# Mutating a minibinder against a bacterial TOBE domain protein

The starting design was a helical minibinder of 93 residues that lay against its target, a bacterial TOBE domain protein, mainly through helices 2 and 3. All structures and binding outcomes described here were predicted by computer, and none was measured.

Target sequence (possibly one domain of the protein): MKLSARNILAGKVTAVETGNVTTHVKIDIGGTVVTASITNEAAADLALKVGDEACAIIKASDVIVGKN

Starting design: SALSEKEQREIYETLNRYMNLSQLQVFVRIVRGLKRAARAAFDDVASIADNMKKPSKRLTRFALGLNYLYEIFDGIEDIAEQLVAEKAAAANQ

In silico complex, binder last:
Amino acid sequence: MKLSARNILAGKVTAVETGNVTTHVKIDIGGTVVTASITNEAAADLALKVGDEACAIIKASDVIVGKN
Amino acid sequence: SALSEKEQREIYETLNRYMNLSQLQVFVRIVRGLKRAARAAFDDVASIADNMKKPSKRLTRFALGLNYLYEIFDGIEDIAEQLVAEKAAAANQ
Repeated sequence: MKLSARNILAGKVTAVETGNVTTHVKIDIGGTVVTASITNEAAADLALKVGDEACAIIKASDVIVGKN
Repeated sequence: SALSEKEQREIYETLNRYMNLSQLQVFVRIVRGLKRAARAAFDDVASIADNMKKPSKRLTRFALGLNYLYEIFDGIEDIAEQLVAEKAAAANQ
């Protein structure tokens, strides 16, 4: 299977905050923090813990370009 | 992915057979809109459930159903975007 273009932003998990349905995961990608909202099942499947190495994976089409 | 490998293949073949580049570009826009709508609905319903002390099982299942729908459209978007790229590359030869 071929996948569409993706941005793969390697980083370190700085927070894992589990709610009733979603887990909020913060990933430090080299001085910037990306926040992800995923299902509790997805977080459990990845066994995410603070300090883990992880990637934020973002489809190119979901990136909005702004200019100053 | 919520789509099996067989389902992904069948979707790819169907889109490739019935749509040219211009039609695929329109299709990608439609599916992306559906994906984003499903994700927004999931975020809203999940936020409601996450702010409750004890959300009902019905509410939880509804939220997870919206996430499943999001995952389906996300997978279809991937396939359609792949085909757009392939047909655009072929058109430049």

On binder helix 2, K35 and R36 formed salt bridges with target D62, R39 hydrogen-bonded to the backbone of target S37, and F42 rested on target T22 and T39. Binder A46, A49, D50, M52 and P55 gathered around target residues G19 to T22, where a loop runs into a strand. Acidic residues on binder helix 3 faced target K59 and S4.

1. The first variant was N16D+K35R. Binder N16 had no lasting target contact, while K35 paired with target D62 near the like-charged target K59. The mutations were predicted to improve binding and were kept. R35 retained both the salt bridge and the like-charge neighbour, but now packed against target K59, and D16 stayed off the interface. Binder R32 settled against target S61, and binder E77 exchanged its salt bridge to target K59 for packing. Arginine's broad, flat tip may have fitted better, though neither mutation was tested alone.

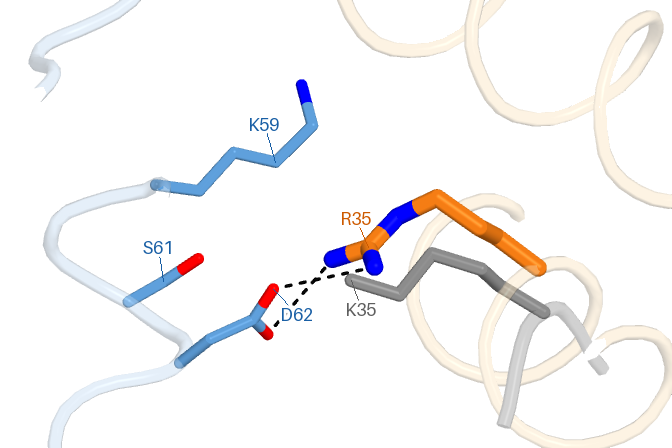
K35R beside target K59, S61 and D62, with the old side chain in gray, the new one in orange and target residues in blue. Only one of the repeated predictions is pictured each time, with dashes for its possible hydrogen bonds; the description keeps to bonds found in a majority of the models.

2. In R32H+R36K+A46Y+D50Y, the original arginines had hydrogen-bonded to target S61, with R36 also bridging to target D62. Binder A46 had touched target V21, and D50 had hydrogen-bonded along target N20 to T22. This was a far poorer predicted binder than the best design so far. No reliable placement on the target emerged, so new contacts could not be read. The bulky tyrosines may have crowded the target loop.

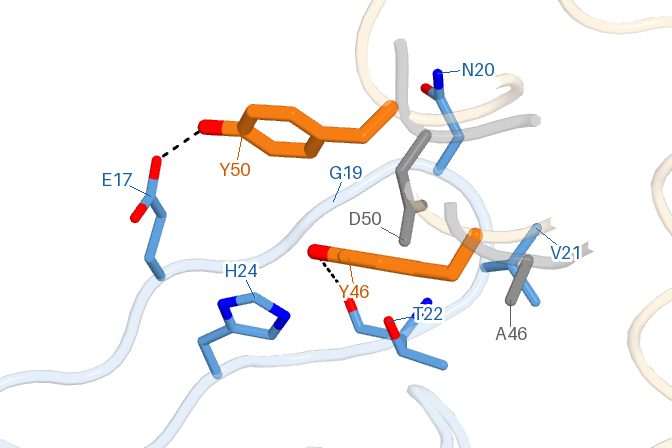
D50Y and A46Y with target E17, G19 to T22, and H24.

3. Next came D44F+T60I+R61N+D74Y. Binder D44 and R61 had no regular target partners, T60 grazed target V21, and D74 formed a salt bridge with target K59. The variant was a better predicted binder, and all its mutations were carried forward. I60 packed against target V21 and Y74 against target K59, which now paired with binder E81 and lost its close like-charge approach to binder R35. F44 and N61 made no steady contact. Isoleucine against valine is a natural hydrophobic match, but its share of the gain was not isolated.

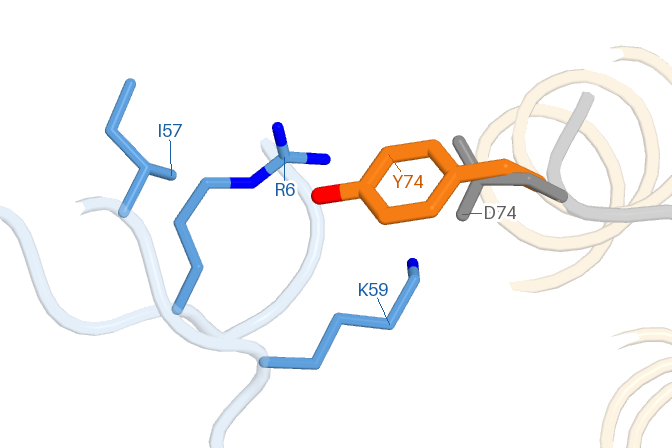
D74Y with target R6, I57 and K59.

4. A63L+E81Y changed an alanine that skimmed target V21 and a glutamate that hydrogen-bonded to target S4 and paired with target K59. It was predicted to impair binding severely. Y81 gave up those interactions and lay against target A5. L63 reached target V21, but binder F42, A46 and I60 all lost contact with that valine. The leucine probably displaced its neighbours, and the loss of the acid may have added to the cost.

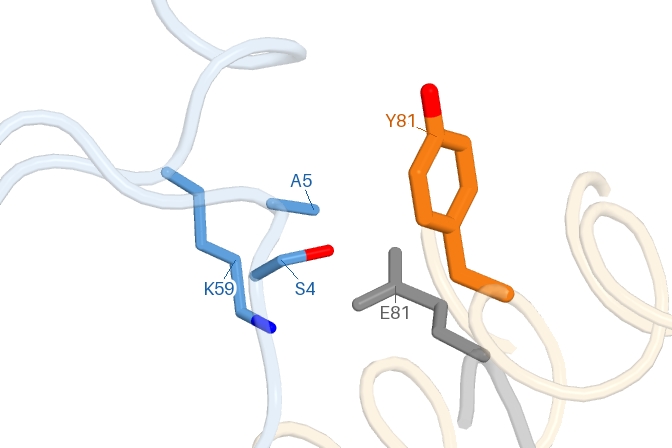
E81Y with target S4, A5 and K59.

5. Y74D restored aspartate in place of the tyrosine lying against target K59. Predicted binding was essentially unchanged, and Y74 stayed. D74 regained its salt bridge to target K59, while binder E81 lost its own and binder R35 again came near the lysine's charge. These effects may have cancelled out. The reversal suggested that the gain in variant 3 came from among the other mutations.

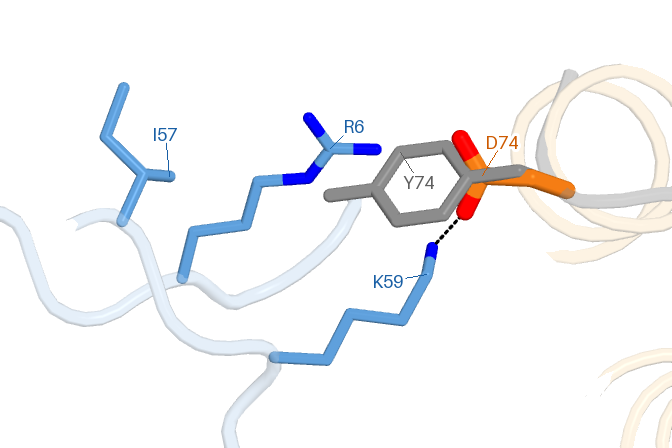
Y74D with target R6, I57 and K59.

6. S22R altered a serine on binder helix 2 that had no persistent contact with the target. The mutation was predicted to improve binding and became part of the best design so far. R22 made no persistent contact either, so the contacts did not explain the gain.

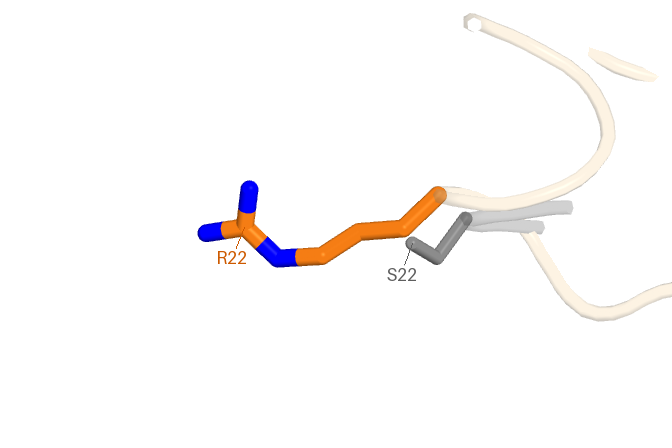
S22R, with no target residue near enough to be drawn.

7. E77D+D78Q involved neighbouring acids: E77 had packed against target K59, and D78 had hydrogen-bonded to target S4 and formed salt bridges with target R6 and K59. A much poorer predicted binder resulted. D77 gained a salt bridge to target K59, but Q78 only brushed the target, and binder R32 lost its hydrogen bond to target S61. Removing a negative charge shared by the target's basic side chains seemed the likelier cause.

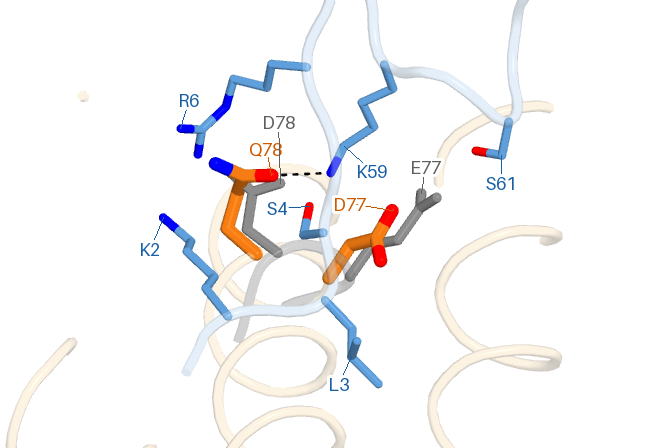
D78Q and E77D with target K2, L3, S4, R6, K59 and S61.

8. N67R+Q82R replaced residues that rested on target T39 and K2, respectively. The pair was predicted to impair binding greatly. Each arginine kept the same partner, so the contacts offered no clear explanation. One possibility was repulsion between the added positive charge and a target surface already carrying K2, R6 and K59.

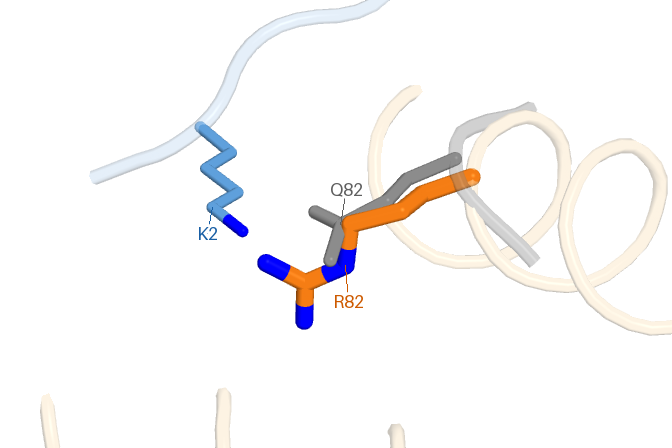
Q82R with target K2.

9. F42T removed the ring that lay across target V21, T22 and T39. It made a poorer predicted binder. T42 had no steady target contact, although binder D50 gained packing against target G19. Threonine was presumably too short to cover the nonpolar surface offered by the target's valine and threonine methyl groups.

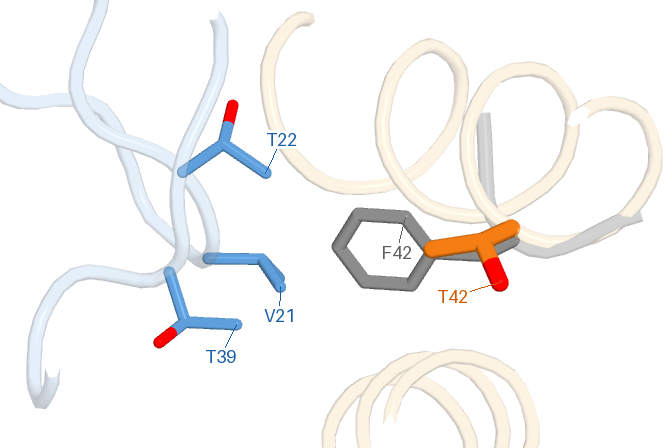
F42T with target V21, T22 and T39.

10. D50S changed the aspartate that hydrogen-bonded to the backbone of target N20, V21 and T22 and to the T22 side chain. This mutation alone was predicted to impair binding sharply. S50 kept only a glancing contact with target N20. A carboxylate can accept hydrogen bonds from several backbone NH groups at once, and serine probably lacked both the reach and the acceptors to do so.

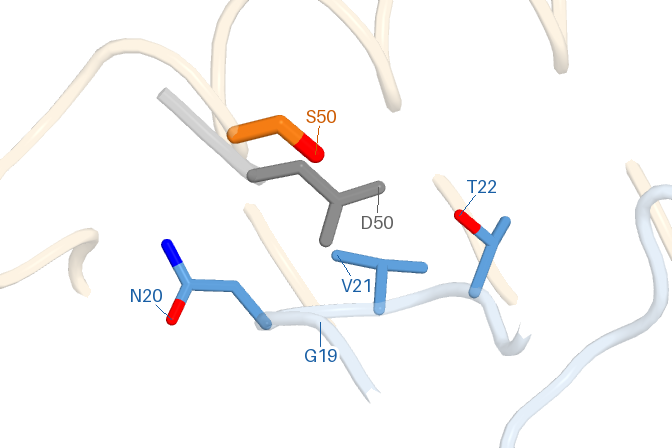
D50S with target G19, N20, V21 and T22.

11. Before A49H+E86S, the backbone of binder A49 hydrogen-bonded to target N20, and E86 scarcely reached target K2. The variant was a poorer predicted binder. H49 kept the backbone bond, and binder D50 gained contacts with target G19 and N20. However, binder D78 and E81 lost their hydrogen bonds to target S4, while D78 came to rest on target L3. The losses at target S4 may have outweighed the gains, though it was unclear which mutation caused them.

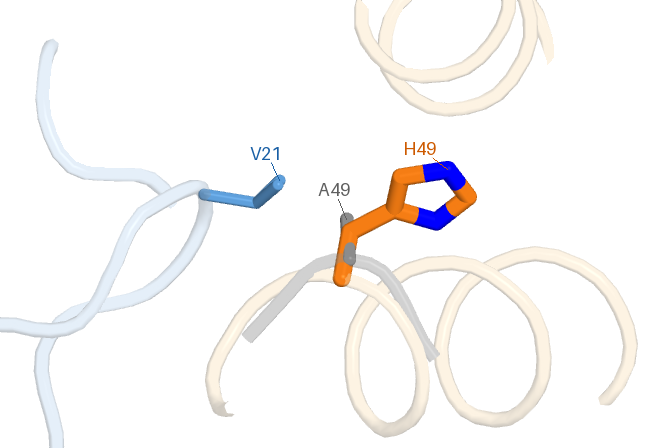
A49H with target V21.

12. In M52I+L64K+E77V+E81M, the M52 backbone had bonded to target N20, and L64 had lightly touched target V21 and T39. Both glutamates had contacted target K59, with E81 also holding target S4. Together the mutations were predicted to impair binding heavily. The binder shifted: I52 kept the backbone bond, but K64, V77 and M81 had no stable partners, and binder R32 left target S61. Stripping acids from beside target K59 plausibly contributed.

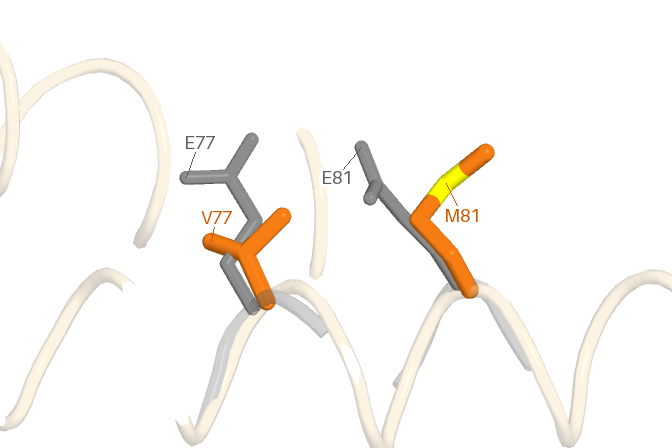
E81M and E77V, with the old binder overlaid on the new pose and no target residue near enough to be drawn.

13. R35K+A49G+D50E+N67L changed residues that had contacted target K59 and D62 (R35), target N20 (A49), target N20 to T22 (D50) and target T39 (N67). It was a far poorer predicted binder, and its position on the target was too uncertain to interpret. Glutamate may have been too long for the loop, or glycine may have loosened helix 2, but the effects could not be separated.

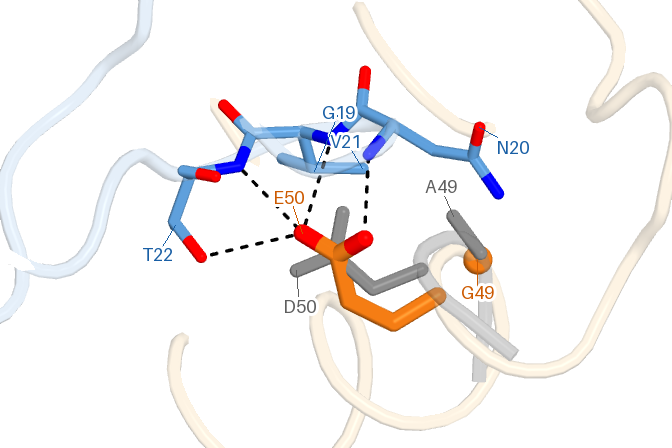
D50E and A49G with target G19, N20, V21 and T22.

14. R32E+A49E+D50N+Q82E followed. Binder R32 had hydrogen-bonded to target S61, A49 and D50 had held the target loop, and Q82 had leaned on target K2. The combination was predicted to impair binding strongly. N50 preserved the loop hydrogen bonds, E49 added packing against target V21, and E82 stayed on target K2. However, E32 hardly met target S61, and binder F42 lost target V21 and T39. Those losses, or weaker hydrogen bonds from a neutral amide, could have been responsible.

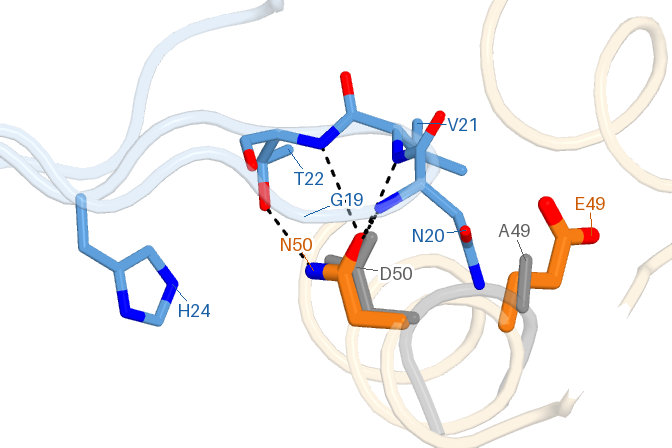
D50N and A49E with target G19 to T22 and H24.

15. P55H replaced a binder loop proline that sat against target N20. The result was a much poorer predicted binder. H55 made only faint contact with target N20, and binder M52 lost its backbone hydrogen bond to the same residue. Proline restricts backbone motion, so it had probably held the binder loop in shape as well as supplying a contact.

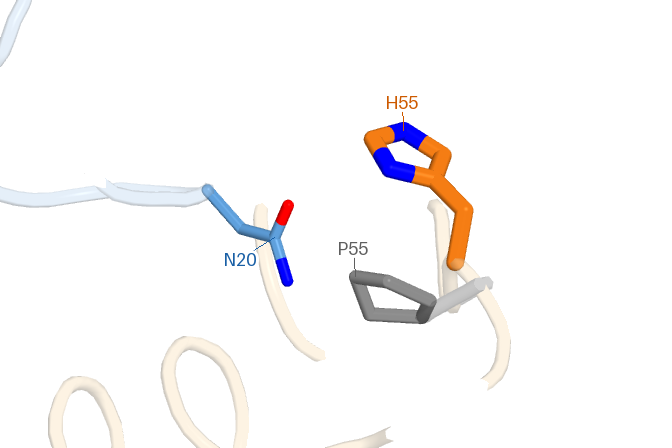
P55H with target N20.

16. D50Q+Y74P changed the aspartate bonded to target N20 to T22 and the tyrosine against target K59. It was predicted to impair binding by a wide margin. Q50 still hydrogen-bonded to the loop, but P74 nearly lost touch with target K59, and binder Q82 left target K2. Proline may have distorted helix 3, and the longer, uncharged side chain at position 50 may also have mattered.

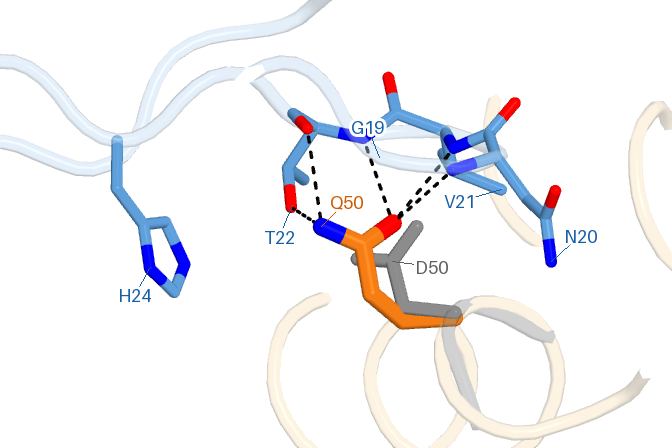
D50Q with target G19 to T22 and H24.

The best design overall was variant 6, which carried N16D+S22R+K35R+D44F+T60I+R61N+D74Y. It was a far better predicted binder than the starting design, and its interface was modelled with confidence.

Final design: SALSEKEQREIYETLDRYMNLRQLQVFVRIVRGLRRAARAAFDFVASIADNMKKPSKRLINFALGLNYLYEIFYGIEDIAEQLVAEKAAAANQ

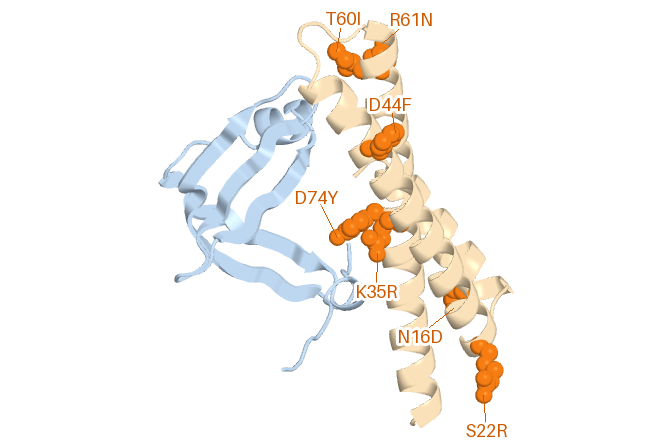
The final complex, with the target in pale blue, the binder in pale orange and side chains that differ from the start as orange spheres.

At the target loop, the predictions favored aspartate at binder position 50 and proline at 55, with a large hydrophobic side chain such as F42 alongside. Single mutations supported each of these choices. Every variant that replaced D50 fared far worse, even when an amide kept the hydrogen bonds, although only serine was tested alone. Around target V21, the favored arrangement was isoleucine at binder position 60 with small residues at 46 and 63, on the weaker evidence of combined mutations.

Elsewhere, the predictions favored arginines at binder positions 32, 35 and 36 facing target S61 and D62, and acids at 78 and 81 facing target S4, R6 and K59, again judging from combined mutations. Binder position 74 accepted either tyrosine or aspartate. The changes to avoid appeared to be crowding the target loop, removing the acids at 78 and 81, and placing positive charge or proline on the contact face of helix 3.